User: Which surface does this nanobody cover on its target, a pyridoxamine 5'-phosphate oxidase N-terminal domain-containing protein?

Target: MGVNQRTQIVMSDEEIADFVGRSRTATLATTGPDGSIHLVAMWYGVIDGEIWFETKAKSQKAVNLRRNARCSVLIEDGDTYDTLRGVAFEGTAEILDDPESCLRVGISVWERYTGPYSDEVRPMVDAMMNKRVAVRVAADRVRSWDHRKLGLPEMPVAGTTAPAASTE

Starting nanobody: EVQLVESGGGLVQPGGSLTLSCAASGFTFRESVIAWYRQAPGKKRELVAGILENGFAFYMDSVKGRFTISRDNAKNSVYLQMNSLRAEDTAVYYCATAQLIGGTTNLVWGQGTLVTVSS

This is the structural model for those sequences.
Amino acid sequence: MGVNQRTQIVMSDEEIADFVGRSRTATLATTGPDGSIHLVAMWYGVIDGEIWFETKAKSQKAVNLRRNARCSVLIEDGDTYDTLRGVAFEGTAEILDDPESCLRVGISVWERYTGPYSDEVRPMVDAMMNKRVAVRVAADRVRSWDHRKLGLPEMPVAGTTAPAASTE
Amino acid sequence: EVQLVESGGGLVQPGGSLTLSCAASGFTFRESVIAWYRQAPGKKRELVAGILENGFAFYMDSVKGRFTISRDNAKNSVYLQMNSLRAEDTAVYYCATAQLIGGTTNLVWGQGTLVTVSS
């Protein structure tokens, strides 16, 4: 039996959790009314190991998910072939509009992108969540890859890449 | 030393417009959250609008659609464009920034600028 490189590059659960925690942007895929695929890059929360989003209650993605809860989430990074990594989640979205769920995702997004939460900034979190809903992604299939496991030498970036905020 | 200096307040008629400015210094402005609060006479200070480092803006319902917050990282400044002003918008307006102190987020305030909406 030949070596399957795809199994060699799969991330462990701990590696996935670390990658998701460190990443900044997720791509959410939803199905439109004619079967078209709607893609949007979003900030996200992480609650109990699951990906959560916040979005305007009347947004296209919220409308799509109410009609068809099936969705996919992609988180990836890397500038060269030898550093490409990502995780794809496939599952079902649950839209939650209760105040507790909205506060949970609002706090998670705040902490991921702004800083530690405190009661002093609660009005800002509440304002960010105004007219928004929480979206919990219950994944039933997870795929991952980390090309750093291939053991390749460092490869140059094909074409021009603008310096990313990653210098922080 | 973190400093926020508000300007642009004044007297304006109902339905009028005003632009407030907040000049910031003493911290890494482009990585900070900046918010506008206001305090009407006899009332608690309340959030009006805020803007995150990436430009994401949020508003209280009472001002949404009438006020616009923006930032200019090159000038270390945040602006509040106030349109369709009403008497209930009369208040001292404060600029505030979120600072990480001792593992938690705290607000640092400017001195305030008075906006009076009156006939």
């Amino acid at each position: 039996m030949g070596v399957n490189q795809r199994t060699q590059i799969v991330m462990s659960d701990e590696e996935i959790a670390d990658f998701v925690g460190r990443s900044r942007t997720a791509t959410l895929a939803t199905t439109g009314p004619d079967g078209s695929i709607h893609l949007v890059a979003m900030w996200y929360g992480v609650i109990d190991g699951e990906i959560w989003f916040e979005t305007k209650a009347k947004s296209q993605k919220a409308v799509n998910l109410r009609r068809n809860a099936r969705c996919s989430v992609l988180i990836e990074d890397g500038d060269t072939y030898d550093t490409l990594r990502g995780v794809a989640f496939e599952g079902t979205a649950e839209i939650l509009d209760d105040p507790e769920s909205c506060l949970r995702v609002g706090i998670s997004v705040w902490e991921r992108y702004t800083g530690p939460y405190s009661d002093e900034v609660r009005p800002m979190v509440d304002a960010m969540m105004n007219k928004r809903v929480a979206v919990r992604v219950a994944a039933d299939r997870v795929r991952s890859w980390d090309h750093r496991k291939l053991g390749l030498p460092e490869m140059p970036v094909a074409g021009t890449t603008a310096p990313a905020a990653s210098t922080e | 030393e973190v400093q926020l200096v508000e300007s642009g307040g004044g007297l304006v008629q109902p339905g009028g417009s005003l632009t407030l400015s907040c000049a910031a210094s003493g911290f890494t402005f482009r990585e900070s959250v900046i918010a506008w609060y206001r305090q009407a006479p006899g009332k608690k200070r309340e959030l009006v609008a805020g803007i995150l480092e990436n430009g994401f803006a949020f508003y209280m319902d009472s001002v949404k659609g009438r006020f616009t917050i923006s930032r200019d990282n090159a000038k270390n400044s945040v602006y509040l464009q106030m349109n369709s002003l009403r008497a209930e918008d009369t208040a001292v307006y404060y600029c505030a920034t979120a600072q990480l102190i001792g593992g938690t987020t705290n607000l640092v305030w400017g001195q305030g600028t008075l906006v009076t909406v009156s006939s």

Model: It covers a largely hydrophobic helical patch, including the target's Trp110, Thr114, Met124 and Met128, and loop residues such as Trp43, Pro116 and Ser118. Numbering runs sequentially along each chain, without an antibody scheme. All structures and outcomes here are computed, not measured. Each candidate makes substitutions in the reference, the best binder so far.

User: Is lysine in place of Arg30, with glutamate in place of Val33 and valine in place of Leu52, a downgrade?

Model: Yes, a large predicted downgrade. In the reference, Val33 in CDR1 rests against the target's Trp110 and Thr114, Leu52 in CDR2 meets its Trp43, and Arg30 makes no lasting contact. The candidate has no reliable pose. Burying a charge at position 33 is a plausible cost, but the substitutions cannot be separated.

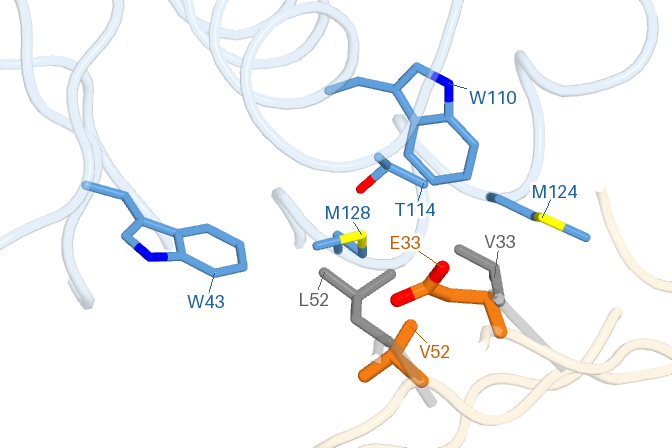
Glutamate in place of Val33 and valine in place of Leu52 near target Trp43, Trp110 and Thr114, with old side chains gray, new ones orange and target residues blue. The close-ups each come from a single predicted structure, whose polar contacts are dashed; a bond that most other predictions lack is treated as absent in the text.

User: How does isoleucine in place of Glu31, with arginine in place of Thr105, change affinity?

Model: It is predicted to lower it sharply. Thr105 in CDR3 hydrogen-bonds to the backbone of target Pro116, while its own backbone bonds to target Ser118. The new arrangement is uncertain, but arginine may be too long here, outweighing any relief of the repulsion between Glu31 and target Glu168.

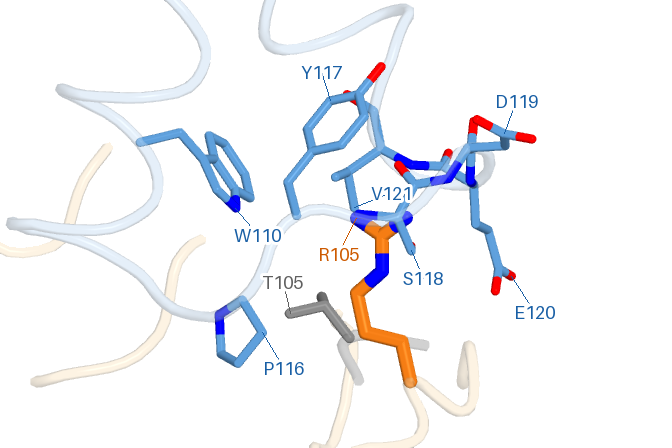
Arginine in place of Thr105, laid onto the reference pose near target Pro116 and Ser118.

User: Is aspartate in place of Tyr59, with asparagine in place of Leu100, likely to gain or lose affinity?

Model: Likely to lose it, by prediction. Tyr59 only grazes target Ala127 and Asn130, while Leu100 lies against target Pro116. A polar amide may suit that proline ring less well, though there is no dependable pose to confirm it.

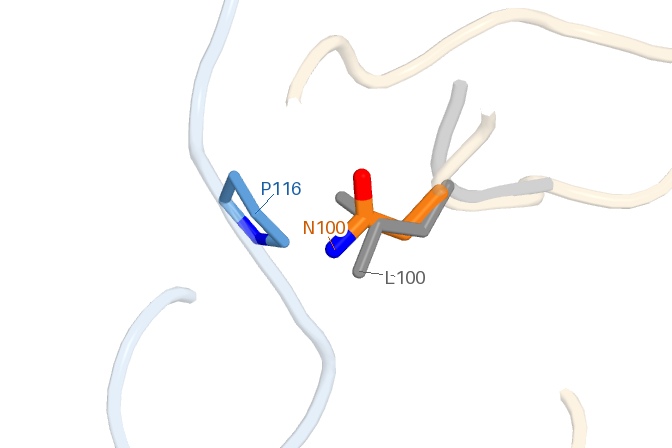
Asparagine in place of Leu100 beside target Pro116.

User: Should valine in place of Glu31, aspartate in place of Phe56 and tryptophan in place of Thr105 count as a downgrade?

Model: Yes, a large one in the predictions, with no trustworthy pose. Phe56 leans on target Met128 and Arg132 in the reference. Losing that ring could matter, as could forcing a bulky indole into threonine's place beside the target loop.

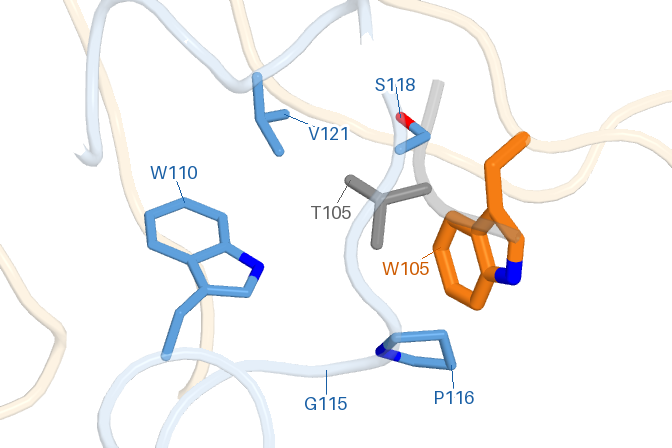
Tryptophan in place of Thr105, overlaid on the reference pose near target Trp110, Pro116 and Ser118.

User: What does tyrosine in place of Thr105, with asparagine in place of Leu107, do to affinity?

Model: Modelled affinity falls steeply. Leu107 sits against target Glu120 and Met124, and its backbone hydrogen-bonds to that glutamate. The candidate cannot be placed confidently, but it may both crowd the target loop and give up nonpolar contact with the helix.

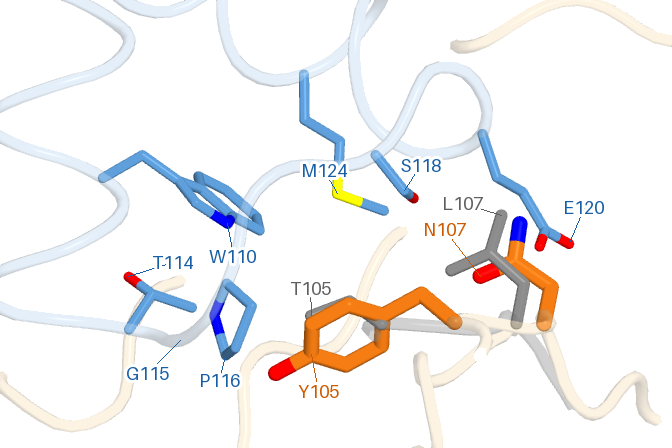
Tyrosine in place of Thr105 and asparagine in place of Leu107, laid onto the reference pose near target Pro116, Glu120 and Met124.

User: Does tryptophan in place of Asn54, with leucine in place of Thr105, gain or lose affinity?

Model: It is expected to lose a great deal. Asn54 contacts target Trp43 in the reference, and the new contacts are unresolved. Both side chains grow, so either could crowd the interface, though trouble with a larger residue at position 105 is a recurring theme.

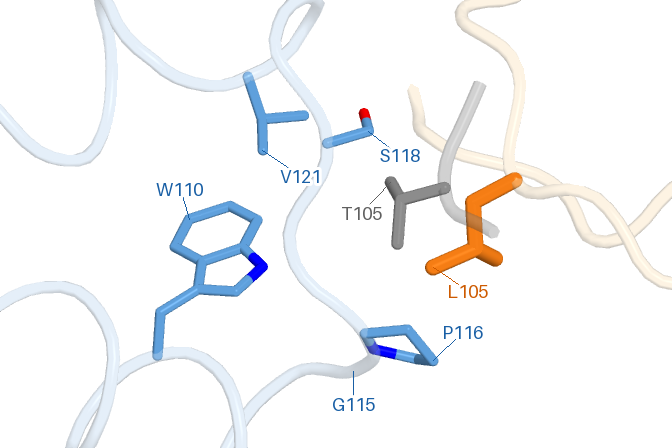
Leucine in place of Thr105, overlaid on the reference pose near target Pro116, Ser118 and Val121.

User: Is phenylalanine in place of Tyr59, with threonine in place of Gly103 and glycine in place of Thr105, a step down?

Model: Yes, a predicted downgrade, without a settled pose. Tyr59 and Gly103 have little or no contact with the target, whereas glycine at 105 removes the hydroxyl that can bond to target Pro116. Moving a glycine within CDR3 might also change that loop's shape.

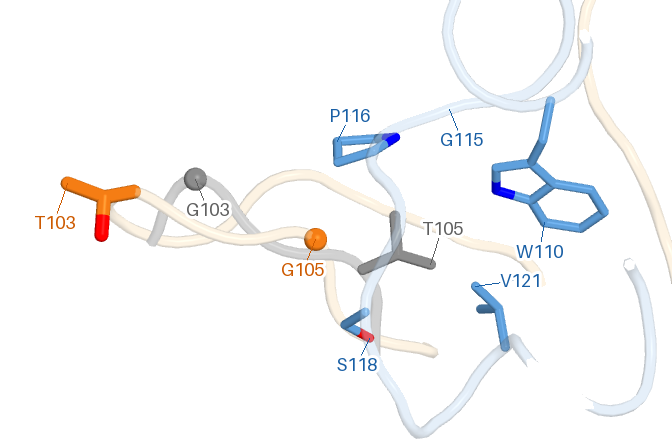
Glycine in place of Thr105 and threonine in place of Gly103 near target Gly115, Pro116 and Ser118.

User: How does glycine in place of Leu52 alone change affinity?

Model: It lowers predicted affinity. Glycine has no side chain to replace leucine's contact with target Trp43. The resulting pose is uncertain, but this single substitution suggests that nonpolar bulk is useful here.

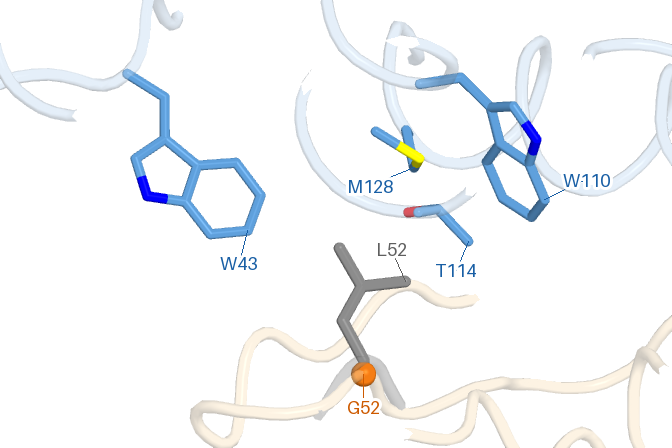
Glycine in place of Leu52, laid onto the reference pose near target Trp43 and Met128.

User: Would valine in place of Leu107 gain or lose affinity?

Model: It is predicted to lose heavily, and no convincing pose emerges. Valine is still hydrophobic, but it is shorter and branches closer to the backbone. It may fail to reach target Glu120 and Met124 as leucine does.

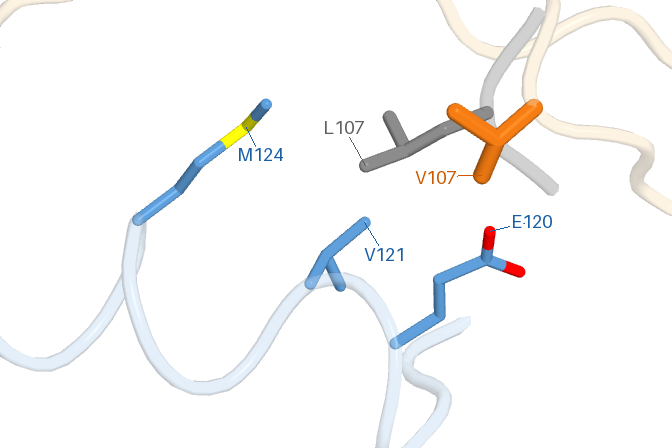
Valine in place of Leu107, overlaid on the reference pose near target Glu120, Val121 and Met124.

User: Is aspartate in place of Asn106 a downgrade?

Model: Yes, a large computed downgrade, so the starting nanobody remains the reference. Asn106 only brushes target Glu120. Aspartate is nearly the same size but negative, making repulsion a reasonable inference, although its contacts cannot be assigned.

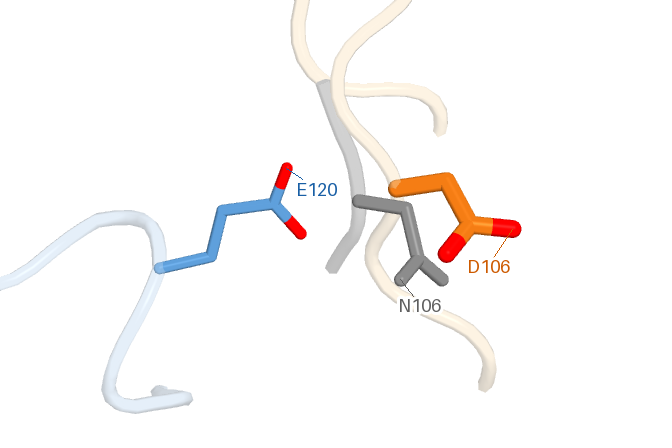
Aspartate in place of Asn106, laid onto the reference pose beside target Glu120.

User: How do lysine in place of Glu53, glutamate in place of Phe56 and valine in place of Thr105 change affinity?

Model: They raise predicted affinity greatly, and this candidate becomes the reference. Glu53 skims target Arg24 and Tyr113, and lysine skims only the tyrosine. Glu56 trades phenylalanine's packing for a salt bridge with target Arg132. Val105 rests on target Pro116 instead of hydrogen-bonding to it, and keeps the backbone bond to target Ser118.

Elsewhere, Val33 gains contact with target Met124, Leu100 leaves target Pro116, and Leu107 loses its contact with target Met124 and its bond to target Glu120. This comparison alone cannot credit any one substitution.

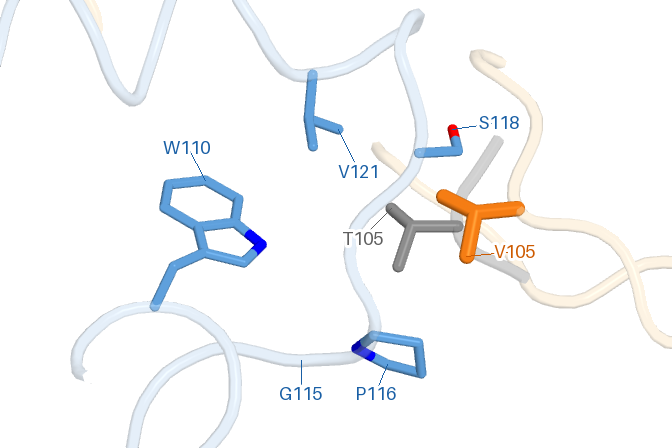
Valine in place of Thr105 near target Pro116 and Ser118.

User: Is alanine in place of Glu56 likely to gain or lose affinity?

Model: Likely neither; predicted affinity holds, and the reference keeps Glu56. Alanine gives up the salt bridge to target Arg132 and makes no stable contact of its own, so that bridge appears to contribute little.

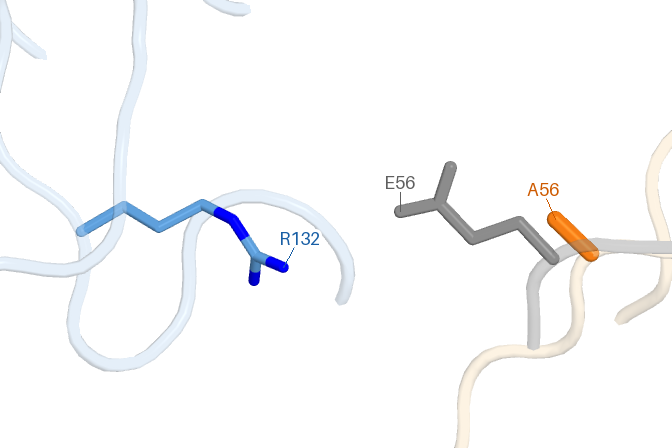
Alanine in place of Glu56 beside target Arg132.

User: Should phenylalanine in place of Lys53 be considered a downgrade?

Model: No, essentially a lateral move in the predictions, so Lys53 stays. The ring settles against target Trp43 and Tyr113, where lysine has only a glancing contact with the tyrosine. The added packing brings no evident benefit.

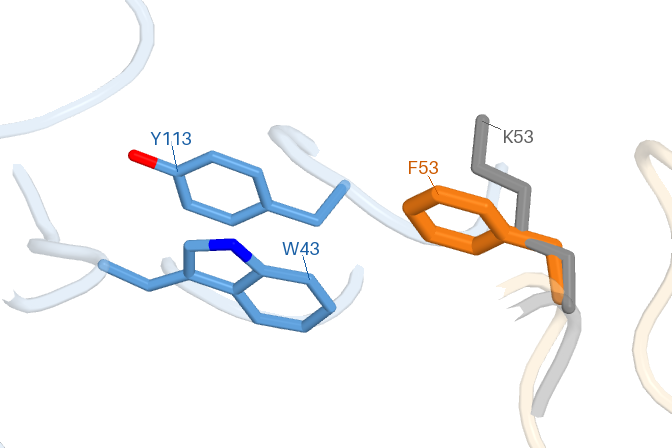
Phenylalanine in place of Lys53 near target Trp43 and Tyr113.

User: How does leucine in place of Phe58, with phenylalanine in place of Tyr59, affect affinity?

Model: It leaves modelled affinity about the same, and neither is carried forward. Leu58 retains contact with target Met124 and Met128 but not Ala127, which either ring at binder position 59 just grazes. The binder's Tyr37 also slips off target Met124. A smaller hydrophobic side chain seems sufficient against these methionines.

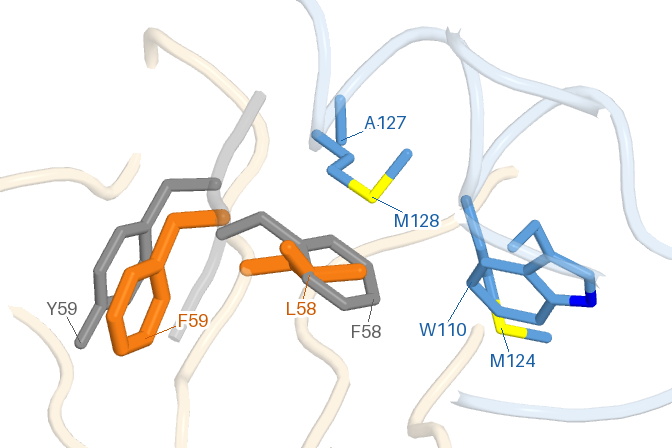
Leucine in place of Phe58 and phenylalanine in place of Tyr59 near target Met124, Ala127 and Met128.

User: Does threonine in place of Val105 gain or lose affinity?

Model: It is predicted to gain, and becomes the reference. Threonine has nearly valine's shape, but its hydroxyl restores the hydrogen bond to the backbone of target Pro116, while the bond to target Ser118 persists. This suggests that valine is merely tolerated, and that the earlier gain comes from position 53, position 56 or both.

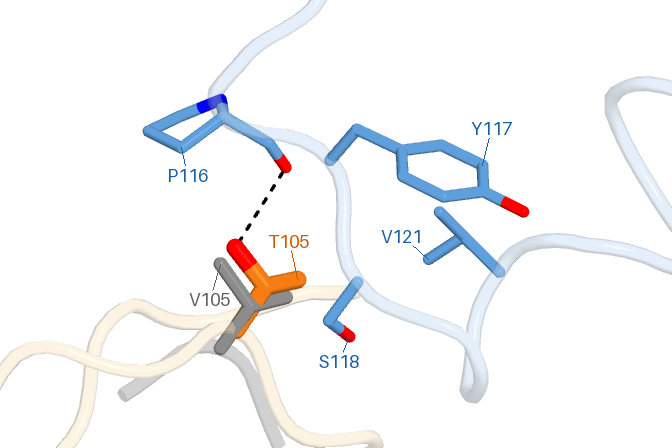
Threonine in place of Val105 near target Pro116, Tyr117 and Ser118.

User: Is tryptophan in place of Val33 a downgrade?

Model: Yes, a large predicted one. Tryptophan keeps valine's contacts with target Trp110, Thr114 and Met124 and adds target Val121. However, the binder's Tyr37 loses target Met124, and Lys53 loses a hydrogen bond that it makes in this reference to the backbone of target Tyr113. The large ring may wedge the surfaces apart.

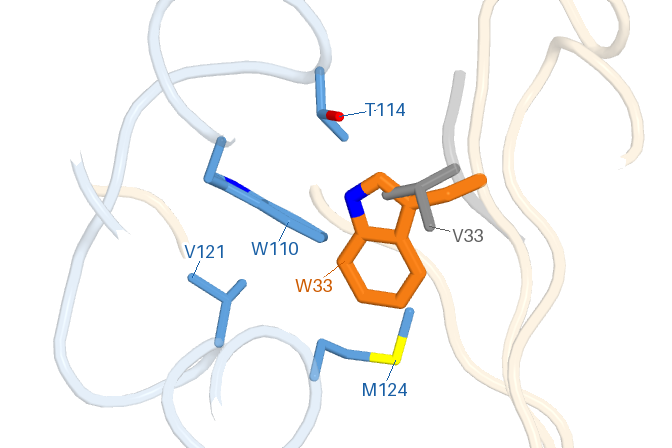
Tryptophan in place of Val33 among target Trp110, Thr114, Val121 and Met124.

User: How does methionine in place of Asn54, with arginine in place of Asn106, change affinity?

Model: It raises predicted affinity, and both are kept. Met54 gives up asparagine's contact with target Trp43, and Arg106 still only brushes target Glu120. Leu107 regains its backbone bond to that glutamate, while Lys53 loses its bond to target Tyr113. A favorable positive charge at 106 would fit the loss with aspartate there, but no salt bridge appears, and methionine's share is unknown.

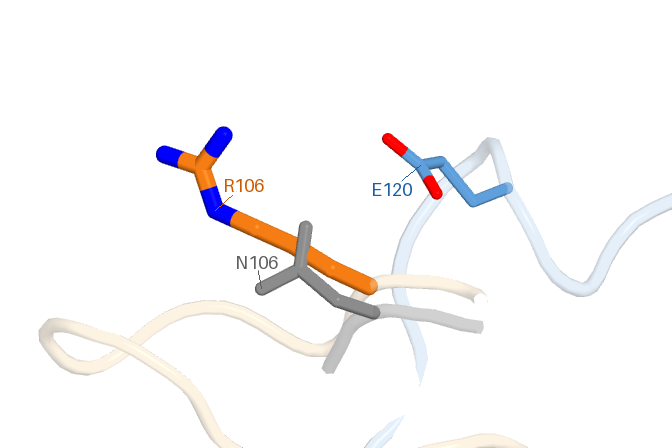
Arginine in place of Asn106 beside target Glu120.

User: Which candidate ranks highest overall?

Model: That last one, which ranks far above the start and has a confidently predicted interface. It carries lysine in place of Glu53, methionine in place of Asn54, glutamate in place of Phe56 and arginine in place of Asn106.

Its sequence: EVQLVESGGGLVQPGGSLTLSCAASGFTFRESVIAWYRQAPGKKRELVAGILKMGEAFYMDSVKGRFTISRDNAKNSVYLQMNSLRAEDTAVYYCATAQLIGGTTRLVWGQGTLVTVSS

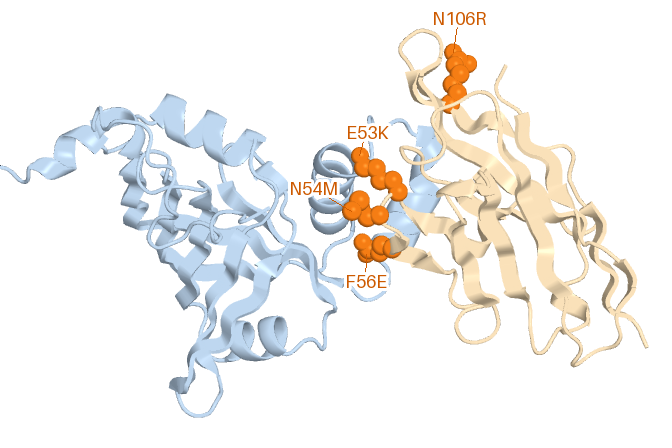
The whole final complex, with the target pale blue, the binder pale orange and side chains that differ from the start as orange spheres.

User: What does this target want from a binder?

Model: The predictions favor a close hydrophobic fit over its helices. The binder's compact Val33 meets target Trp110 and Thr114, while Ala35, Tyr37 and Leu47 gather around target Met124. Leu52 ends up against target Met128, and Phe58 spans both methionines, where leucine also seems acceptable.

Around that core, they favor threonine at 105, bonded to target Pro116 and Ser118, and leucine at 107 against target Glu120. The binder's Asp61 bonds to target Asn130, though it is never varied. Position 106 appears to suit a neutral or positive side chain. Lys53 and Glu56 help as a pair, yet each can be replaced, so shedding the original side chains may be what counts.

The predictions argue against tryptophan at 33, glycine at 52, aspartate at 106 and valine at 107. Charge at 33 and large side chains at 105 also look unfavorable, although that evidence comes only from combined substitutions.